Engineer: The target is a bacterial protein containing an Arc-like DNA binding domain, and the binder is an antibody Fv.

Target sequence: MAKKESSTKSFVLRVDAETMDAIEKWAADEFRSTNGQLQWIIAEALKKSGRIKKSRNPKPEQEEEEENT

Starting design: VH: QVQLVQSGAEVKKPGSSVKVSCKASGGTFKLYPVSWVRQAPGQGLEYLGYIEFVEDIANYNEKFKGRVTITADKSTSTAYMELSSLRSEDTAVYYCARDQPPSPLSGESSFVWGQGTMVTVSS VL: DVVMTQSPLSLPVTLGQPASISCRSSQSLSPEDAYRSINWFQQRPGQSPRRLIYKLSNRDSGVPDRFSGSGSGTDFTLKISRVEAEDVGVYYCMQSLNRYWTFGQGTKLEIK

Modelled complex:
Amino acid sequence: MAKKESSTKSFVLRVDAETMDAIEKWAADEFRSTNGQLQWIIAEALKKSGRIKKSRNPKPEQEEEEENT
Amino acid sequence: QVQLVQSGAEVKKPGSSVKVSCKASGGTFKLYPVSWVRQAPGQGLEYLGYIEFVEDIANYNEKFKGRVTITADKSTSTAYMELSSLRSEDTAVYYCARDQPPSPLSGESSFVWGQGTMVTVSS
Amino acid sequence: DVVMTQSPLSLPVTLGQPASISCRSSQSLSPEDAYRSINWFQQRPGQSPRRLIYKLSNRDSGVPDRFSGSGSGTDFTLKISRVEAEDVGVYYCMQSLNRYWTFGQGTKLEIK
């Protein structure tokens, strides 16, 4: 197997068809793939809720703790 | 505070190619597509295409299909537009642009143009 | 493909008077599509374009309230209630449906 640079996790979201159709329409309006649109929605919600840790500095590639999350 | 900074002006011969870069700073690069527009001297705005970075999907104006290629390097937050088989009518200022529409959750929005890159095609 | 046709292409205006720029689409837009896709840009001489109006009628940040957008169906309008010297430039409508930007030809606004 080729080694992969993975910093992502996956989950299968099941929603009704009407909800998915609305998301797909929204993605088209925003020039995004459906995956890209969902990522944007989640990022905005996390930012609004204060549940995403803000980066103070870019993370050095060494082990470093200055997590920009 | 999103900024788009483009590569410098270029002078090219007919038949050659040009590759213009557009580096984004500020904001989350991969969540916002980048579009390319050109403007010939004294003319209006002409759309070339866009790229979105999550799935690396690009789409092009049919007029330029086969000659334009839009790519990105997410590690450097840079989009690229390459135009091949250049002709004198390709002389124009080339712009990149990025739309951050208002989030219904945060209200943040911006629409940013790069400073433009003059490409002159002459023999 | 949607085509956006502006009129007039040249608009000389007396300072302090109103101005109106029309943009007509080749296809009728539903109210929802118009709301999501109609934009107006200003390009001052020697500068990159600047967005004035997004989502049909919303002014972008820092755009004076003398600018307003409206319209429906095939007909969209940018109005300037009182033209000022700084308003000189070329104005473009743009529609963004179907993952594509379609610009009008531009309207050059000048002070006469």

Where is the site?

Analyst: It spans two target helices, around K25 to E30 and N35 to K48, and the connecting loop of F31, R32 and S33. Numbering is sequential along each chain, not an antibody scheme. None of these binders has been made or tested; structures and outcomes alike are predictions.

Engineer: Heavy-chain L31 lies against target Q39 and W40, with a backbone hydrogen bond to R32, while heavy-chain E108 has no steady partner. Does L31Y/E108R undermine what the starting design does well?

Analyst: No, it is predicted to keep pace, so the start remains the working design. The tyrosine keeps those contacts and adds target A43, while the arginine finds no lasting partner.

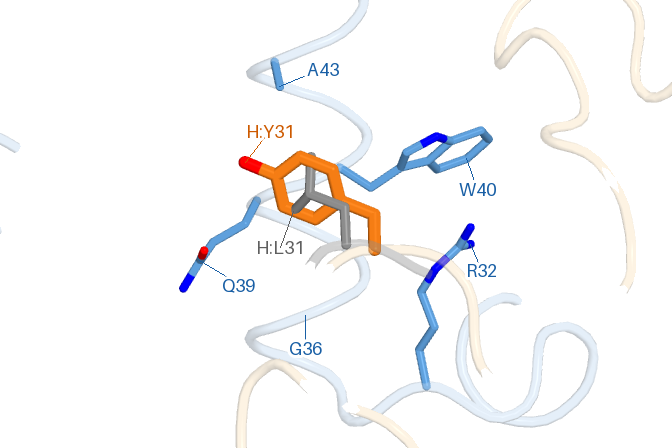
Heavy-chain L31Y near target R32, Q39, W40 and A43, with the old side chain gray, the new one orange and the target blue. Throughout, dashed lines are the polar contacts of just the one model drawn; the description keeps to bonds found in a majority of the models.

Engineer: Heavy-chain Y50 rests on target F31, and heavy-chain I57 grazes target S33. Does Y50W/I57H weaken or strengthen the association?

Analyst: It weakens the predicted association, and no reliable pose emerges. Tryptophan may crowd target F31, though either substitution could be responsible.

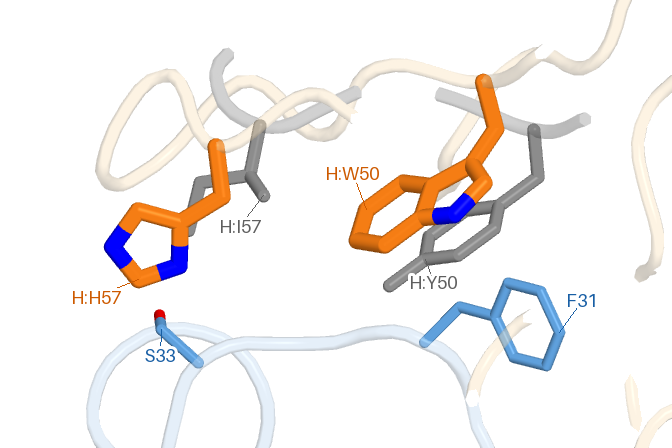
Heavy-chain Y50W/I57H beside target F31 and S33.

Engineer: True or false: heavy-chain L31Y alone, replacing that leucine beside target Q39 and W40, would outperform the working design.

Analyst: False, the prediction is a tie. Tyrosine again reaches target A43, while heavy-chain K30 loses its hydrogen bond to target Q39. The ring seems to fit without net benefit, so leucine stays.

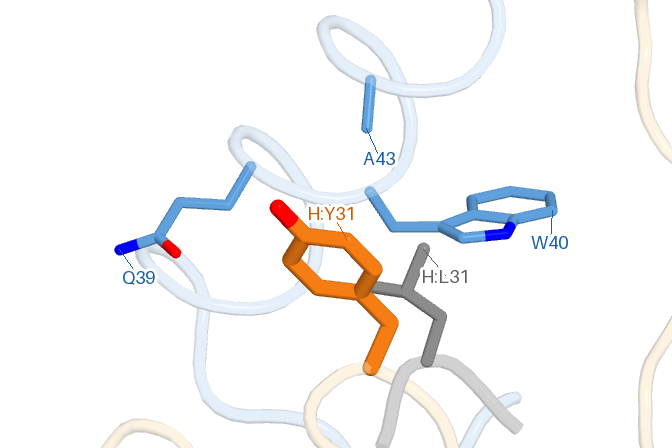
Heavy-chain L31Y with target Q39, W40 and A43.

Engineer: Heavy-chain Y50E comes with light-chain S96T, and both original residues contact target F31. Does the pair undermine the working design?

Analyst: Yes, predicted binding suffers, and the pose is uncertain. Placing a charge against a phenyl ring is plausibly costly, but this candidate cannot separate the two substitutions.

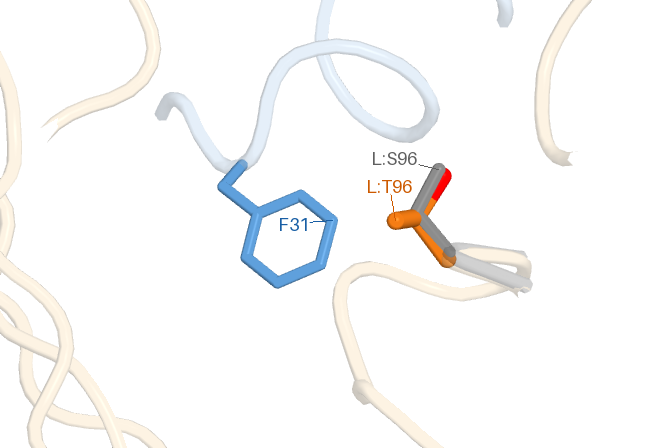
Light-chain S96T near target F31, overlaid on the earlier pose.

Engineer: Heavy-chain E55 touches target S33 and hydrogen-bonds to N35, and heavy-chain S106 brushes target E44. Does E55L/S106H weaken or strengthen binding?

Analyst: It is predicted to weaken it greatly, with no dependable pose. Leucine cannot make glutamate's side-chain hydrogen bond, which may account for part of the loss.

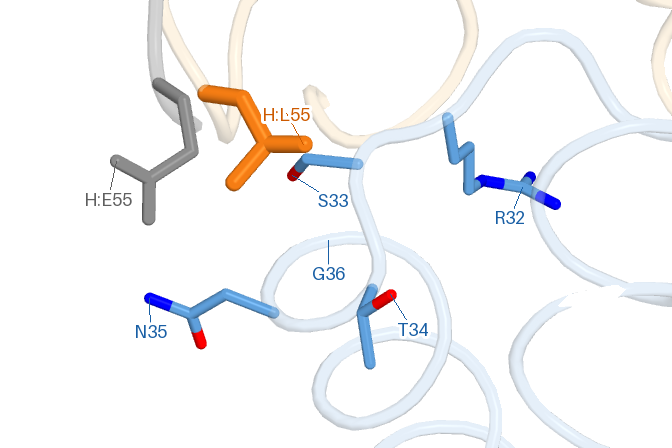
Heavy-chain E55L near target S33 and N35, overlaid on the earlier pose.

Engineer: Heavy-chain G107, in CDR-H3, makes no stable target contact. True or false: G107P would outperform the working design.

Analyst: True, it is predicted to bind better and becomes the working design. Proline has no steady contact either, but light-chain E32 gains a salt bridge to target K25, while heavy-chain S103 loses its hydrogen bond to target E44, among other changes. Proline restricts the backbone, so it may stiffen the loop in a useful shape.

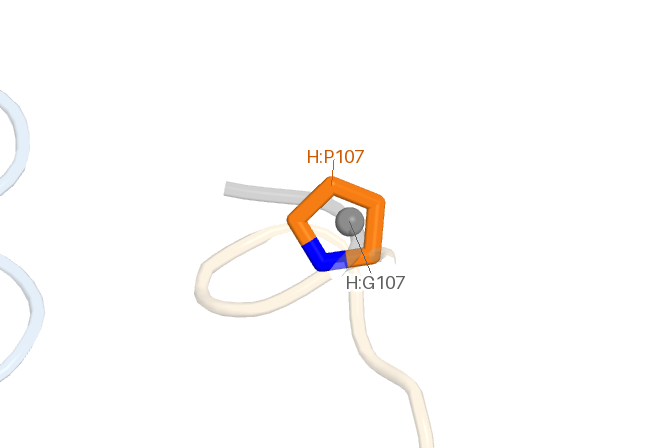
Heavy-chain G107P, with no target residue close enough to draw.

Engineer: Heavy-chain P33 nestles against target F31 and R32. Does P33Y undermine that fit?

Analyst: Yes, severely in the prediction, and the binder cannot be placed with confidence. The compact proline probably occupies a space too tight for tyrosine.

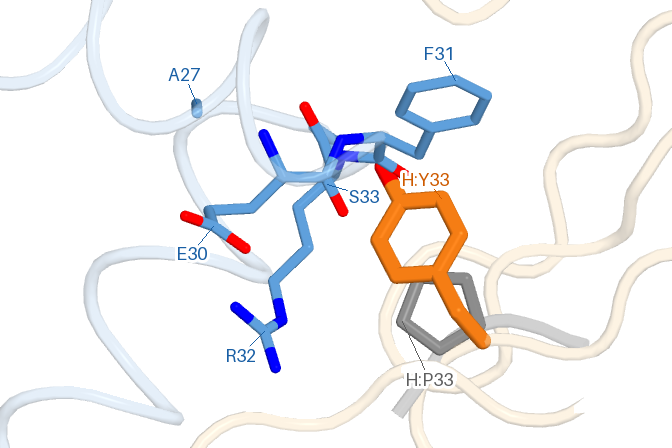
Heavy-chain P33Y near target F31 and R32, overlaid on the earlier pose.

Engineer: Heavy-chain Y50 meets target F31, and heavy-chain V54 covers target N35, G36 and Q39. Does Y50L/V54S weaken or strengthen the association?

Analyst: The computed association is far weaker, without a trustworthy pose. Both side chains shrink, so packing may be lost at either spot.

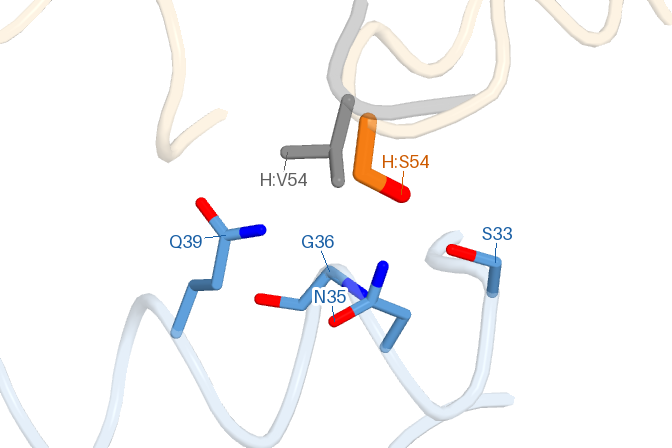
Heavy-chain V54S near target N35, G36 and Q39, overlaid on the earlier pose.

Engineer: Heavy-chain S103 now skims target W26 and W40, and light-chain S96 contacts target F31. True or false: S103I/S96T would outperform the working design.

Analyst: True, predicted binding improves, and both are carried forward. Isoleucine packs against both tryptophans, and threonine stays on target F31. The pose shifts, letting heavy-chain Q100 hydrogen-bond to target R32 and lean on W40. Added nonpolar surface may suit these aromatics, but neither substitution can take sole credit.

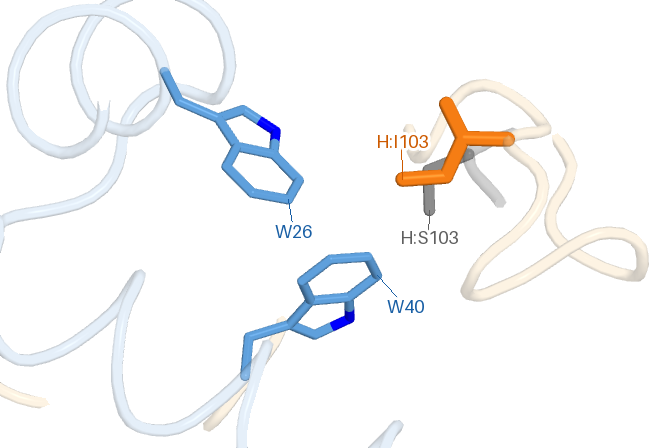
Heavy-chain S103I with target W26 and W40.

Engineer: Heavy-chain V54 sits on target N35, G36 and Q39. Light-chain R99 lies along target A28 and F31 and hydrogen-bonds to the R32 backbone. Does V54I/R99W undermine the working design?

Analyst: Yes, it is expected to bind far worse, and its pose is unresolved. Losing arginine's hydrogen bond or crowding the helix with isoleucine could each contribute.

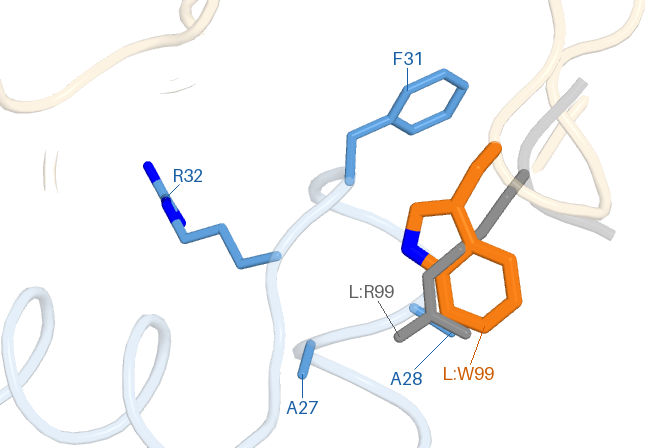
Light-chain R99W beside target A28, F31 and R32.

Engineer: Heavy-chain V54T/I57T replaces that same valine and the isoleucine grazing target S33. Does it weaken or strengthen binding?

Analyst: It weakens modelled binding. Heavy-chain T54 hydrogen-bonds to target S33 and keeps G36 but lets go of N35 and Q39, while heavy-chain T57 has no steady contact. Heavy-chain E52 loses its own bond to target S33, so the new hydroxyl may merely trade one bond for another at the cost of packing.

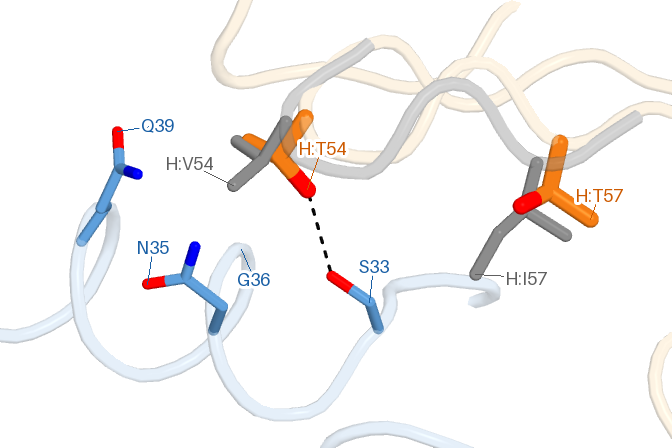
Heavy-chain V54T/I57T with target S33, N35, G36 and Q39.

Engineer: Heavy-chain Y50 presses on target F31, and heavy-chain Q100 engages target R32 and W40. True or false: Y50Q/Q100Y would outperform the working design.

Analyst: False, it is predicted to fall far short, with no convincing pose. Tryptophan, glutamate, leucine and glutamine at heavy-chain 50 all appear in poorer candidates. That suggests tyrosine suits target F31, although each came with another substitution.

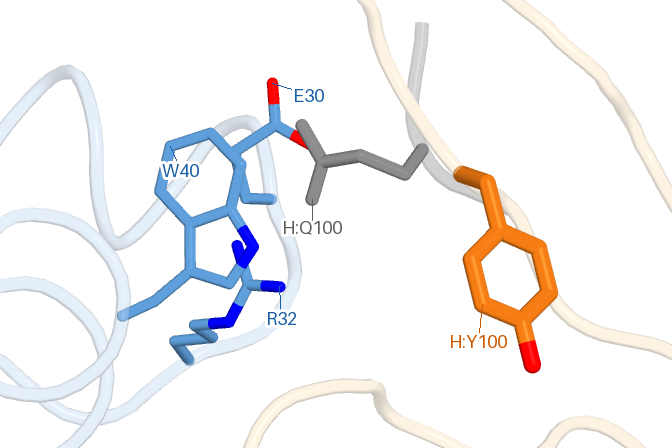
Heavy-chain Q100Y near target E30, R32 and W40, overlaid on the earlier pose.

Engineer: Light-chain R99P removes the arginine that contacts target A28, F31 and the R32 backbone. Does it undermine the working design?

Analyst: Yes, predicted binding declines. Proline only brushes target F31, and as the pose shifts, heavy-chain P33 and light-chain T96 also lose their packing on that ring. The long arginine probably helps hold the target loop in place.

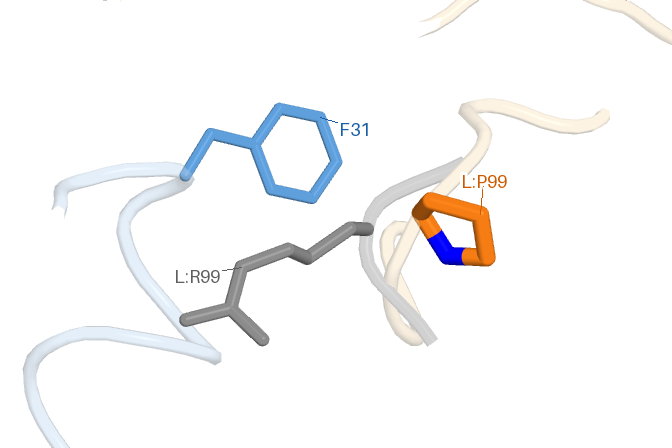
Light-chain R99P near target F31, with the old binder overlaid on the new pose.

Engineer: Heavy-chain P101 scarcely reaches target E30, while heavy-chain I103 rests on target W26 and W40. Does P101K/I103S weaken or strengthen the association?

Analyst: It strengthens the predicted association and becomes the working design. Lysine forms a salt bridge with target E30 and a hydrogen bond to the D29 backbone, while the restored serine only skims the tryptophans. Charge pairing at this acidic helix end plausibly outweighs the lost packing, though the substitutions are not isolated.

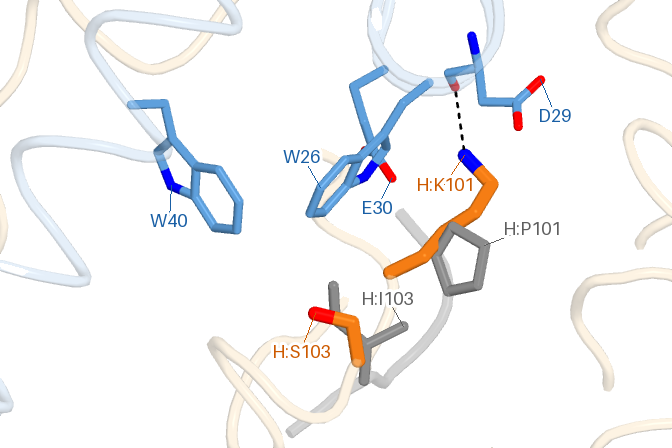
Heavy-chain P101K/I103S with target W26, D29, E30 and W40.

Engineer: Heavy-chain V54Y/K101H changes the valine over target N35, G36 and Q39 and the lysine at target D29 and E30. True or false: it would outperform the working design.

Analyst: False, computed binding is much poorer. Histidine hydrogen-bonds to target E30 without the salt bridge. Tyrosine reaches target R32 and W40, but heavy-chain L31, Y32 and P33 all lose contacts, suggesting that its bulk displaces CDR-H1.

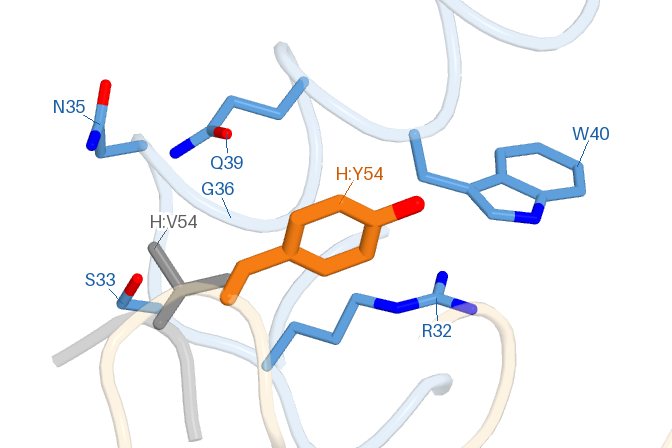
Heavy-chain V54Y with target R32, G36, Q39 and W40.

Engineer: Does heavy-chain V54H alone undermine what valine does at target N35, G36 and Q39?

Analyst: Yes, the predicted loss is large. Histidine trades target N35 for W40, the pose moves, and heavy-chain L31, P33 and E52 lose some packing. Target G36 has no side chain and allows a close approach, which a ring here probably disrupts.

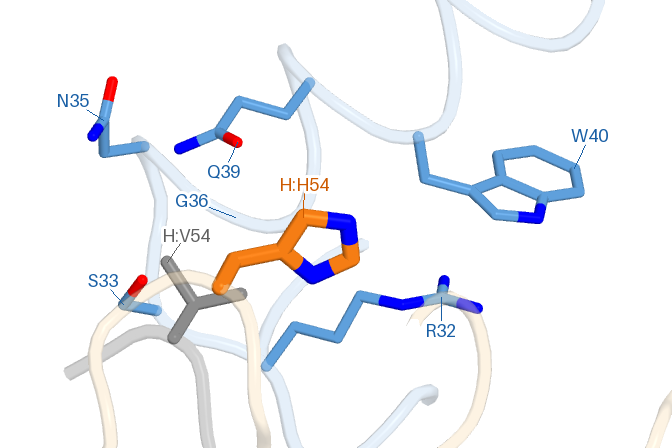
Heavy-chain V54H with target N35, G36, Q39 and W40.

Engineer: Heavy-chain K30 lightly touches target Q39, and heavy-chain Q100 hydrogen-bonds to target R32 and leans on W40. Does K30A/Q100W weaken or strengthen binding?

Analyst: It is predicted to weaken it. Neither new residue holds a steady contact, and in the shifted pose heavy-chain K101 loses its salt bridge to target E30. Tryptophan may be too bulky for glutamine's place, though the alanine's share is unknown.

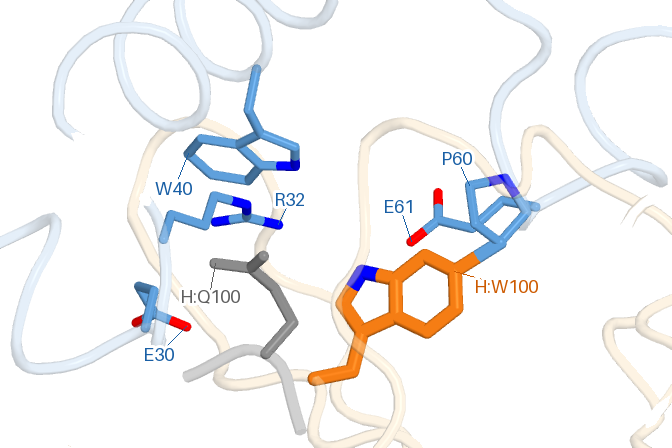
Heavy-chain Q100W with target E30, R32 and W40.

Engineer: Which design comes out best overall?

Analyst: The one carrying heavy-chain P101K/G107P and light-chain S96T, with heavy-chain 103 back at serine. It is predicted to bind far better than the start, with moderate confidence in the modelled interface.

Final design: VH: QVQLVQSGAEVKKPGSSVKVSCKASGGTFKLYPVSWVRQAPGQGLEYLGYIEFVEDIANYNEKFKGRVTITADKSTSTAYMELSSLRSEDTAVYYCARDQKPSPLSPESSFVWGQGTMVTVSS VL: DVVMTQSPLSLPVTLGQPASISCRSSQSLSPEDAYRSINWFQQRPGQSPRRLIYKLSNRDSGVPDRFSGSGSGTDFTLKISRVEAEDVGVYYCMQTLNRYWTFGQGTKLEIK

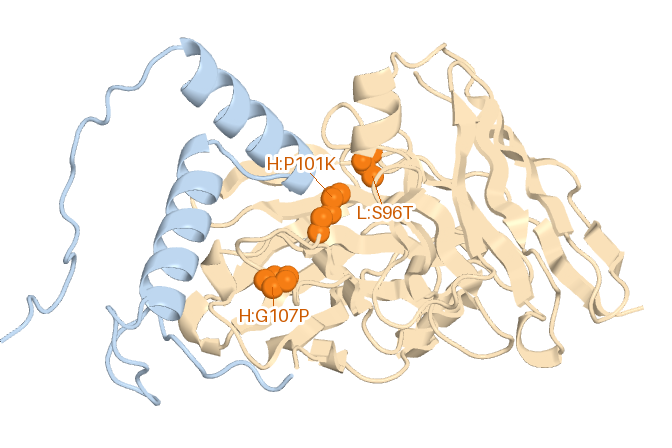
The whole final complex, with the target pale blue, the binder pale orange and side chains that differ from the start as orange spheres.

Engineer: What does this target want from a binder?

Analyst: The predictions favor enclosing target F31 with heavy-chain P33 and Y50 and light-chain T96, R99 and W101. Single substitutions support the compact proline and the long arginine, which also bonds to the target backbone. The case for tyrosine rests on paired changes.

Along the second helix, they favor a small nonpolar valine at heavy-chain 54 over target G36, flanked by heavy-chain E52 and E55 hydrogen-bonding to target S33 and N35. Heavy-chain L31, Y32, Q100 and L105 cover target W40, with the slender glutamine also bonding to target R32.

Along the first helix, they favor complementary charges: heavy-chain K101 for target E30, light-chain R36 for target D29 and light-chain E32 for target K25. Proline at heavy-chain 107 appears to help indirectly, through loop shape.

Heavy-chain 31 tolerates tyrosine without predicted gain. The predictions argue against bulky aromatic rings at heavy-chain 33 and 54, and probably 100, and against gaining a new contact at the expense of its neighbors' packing.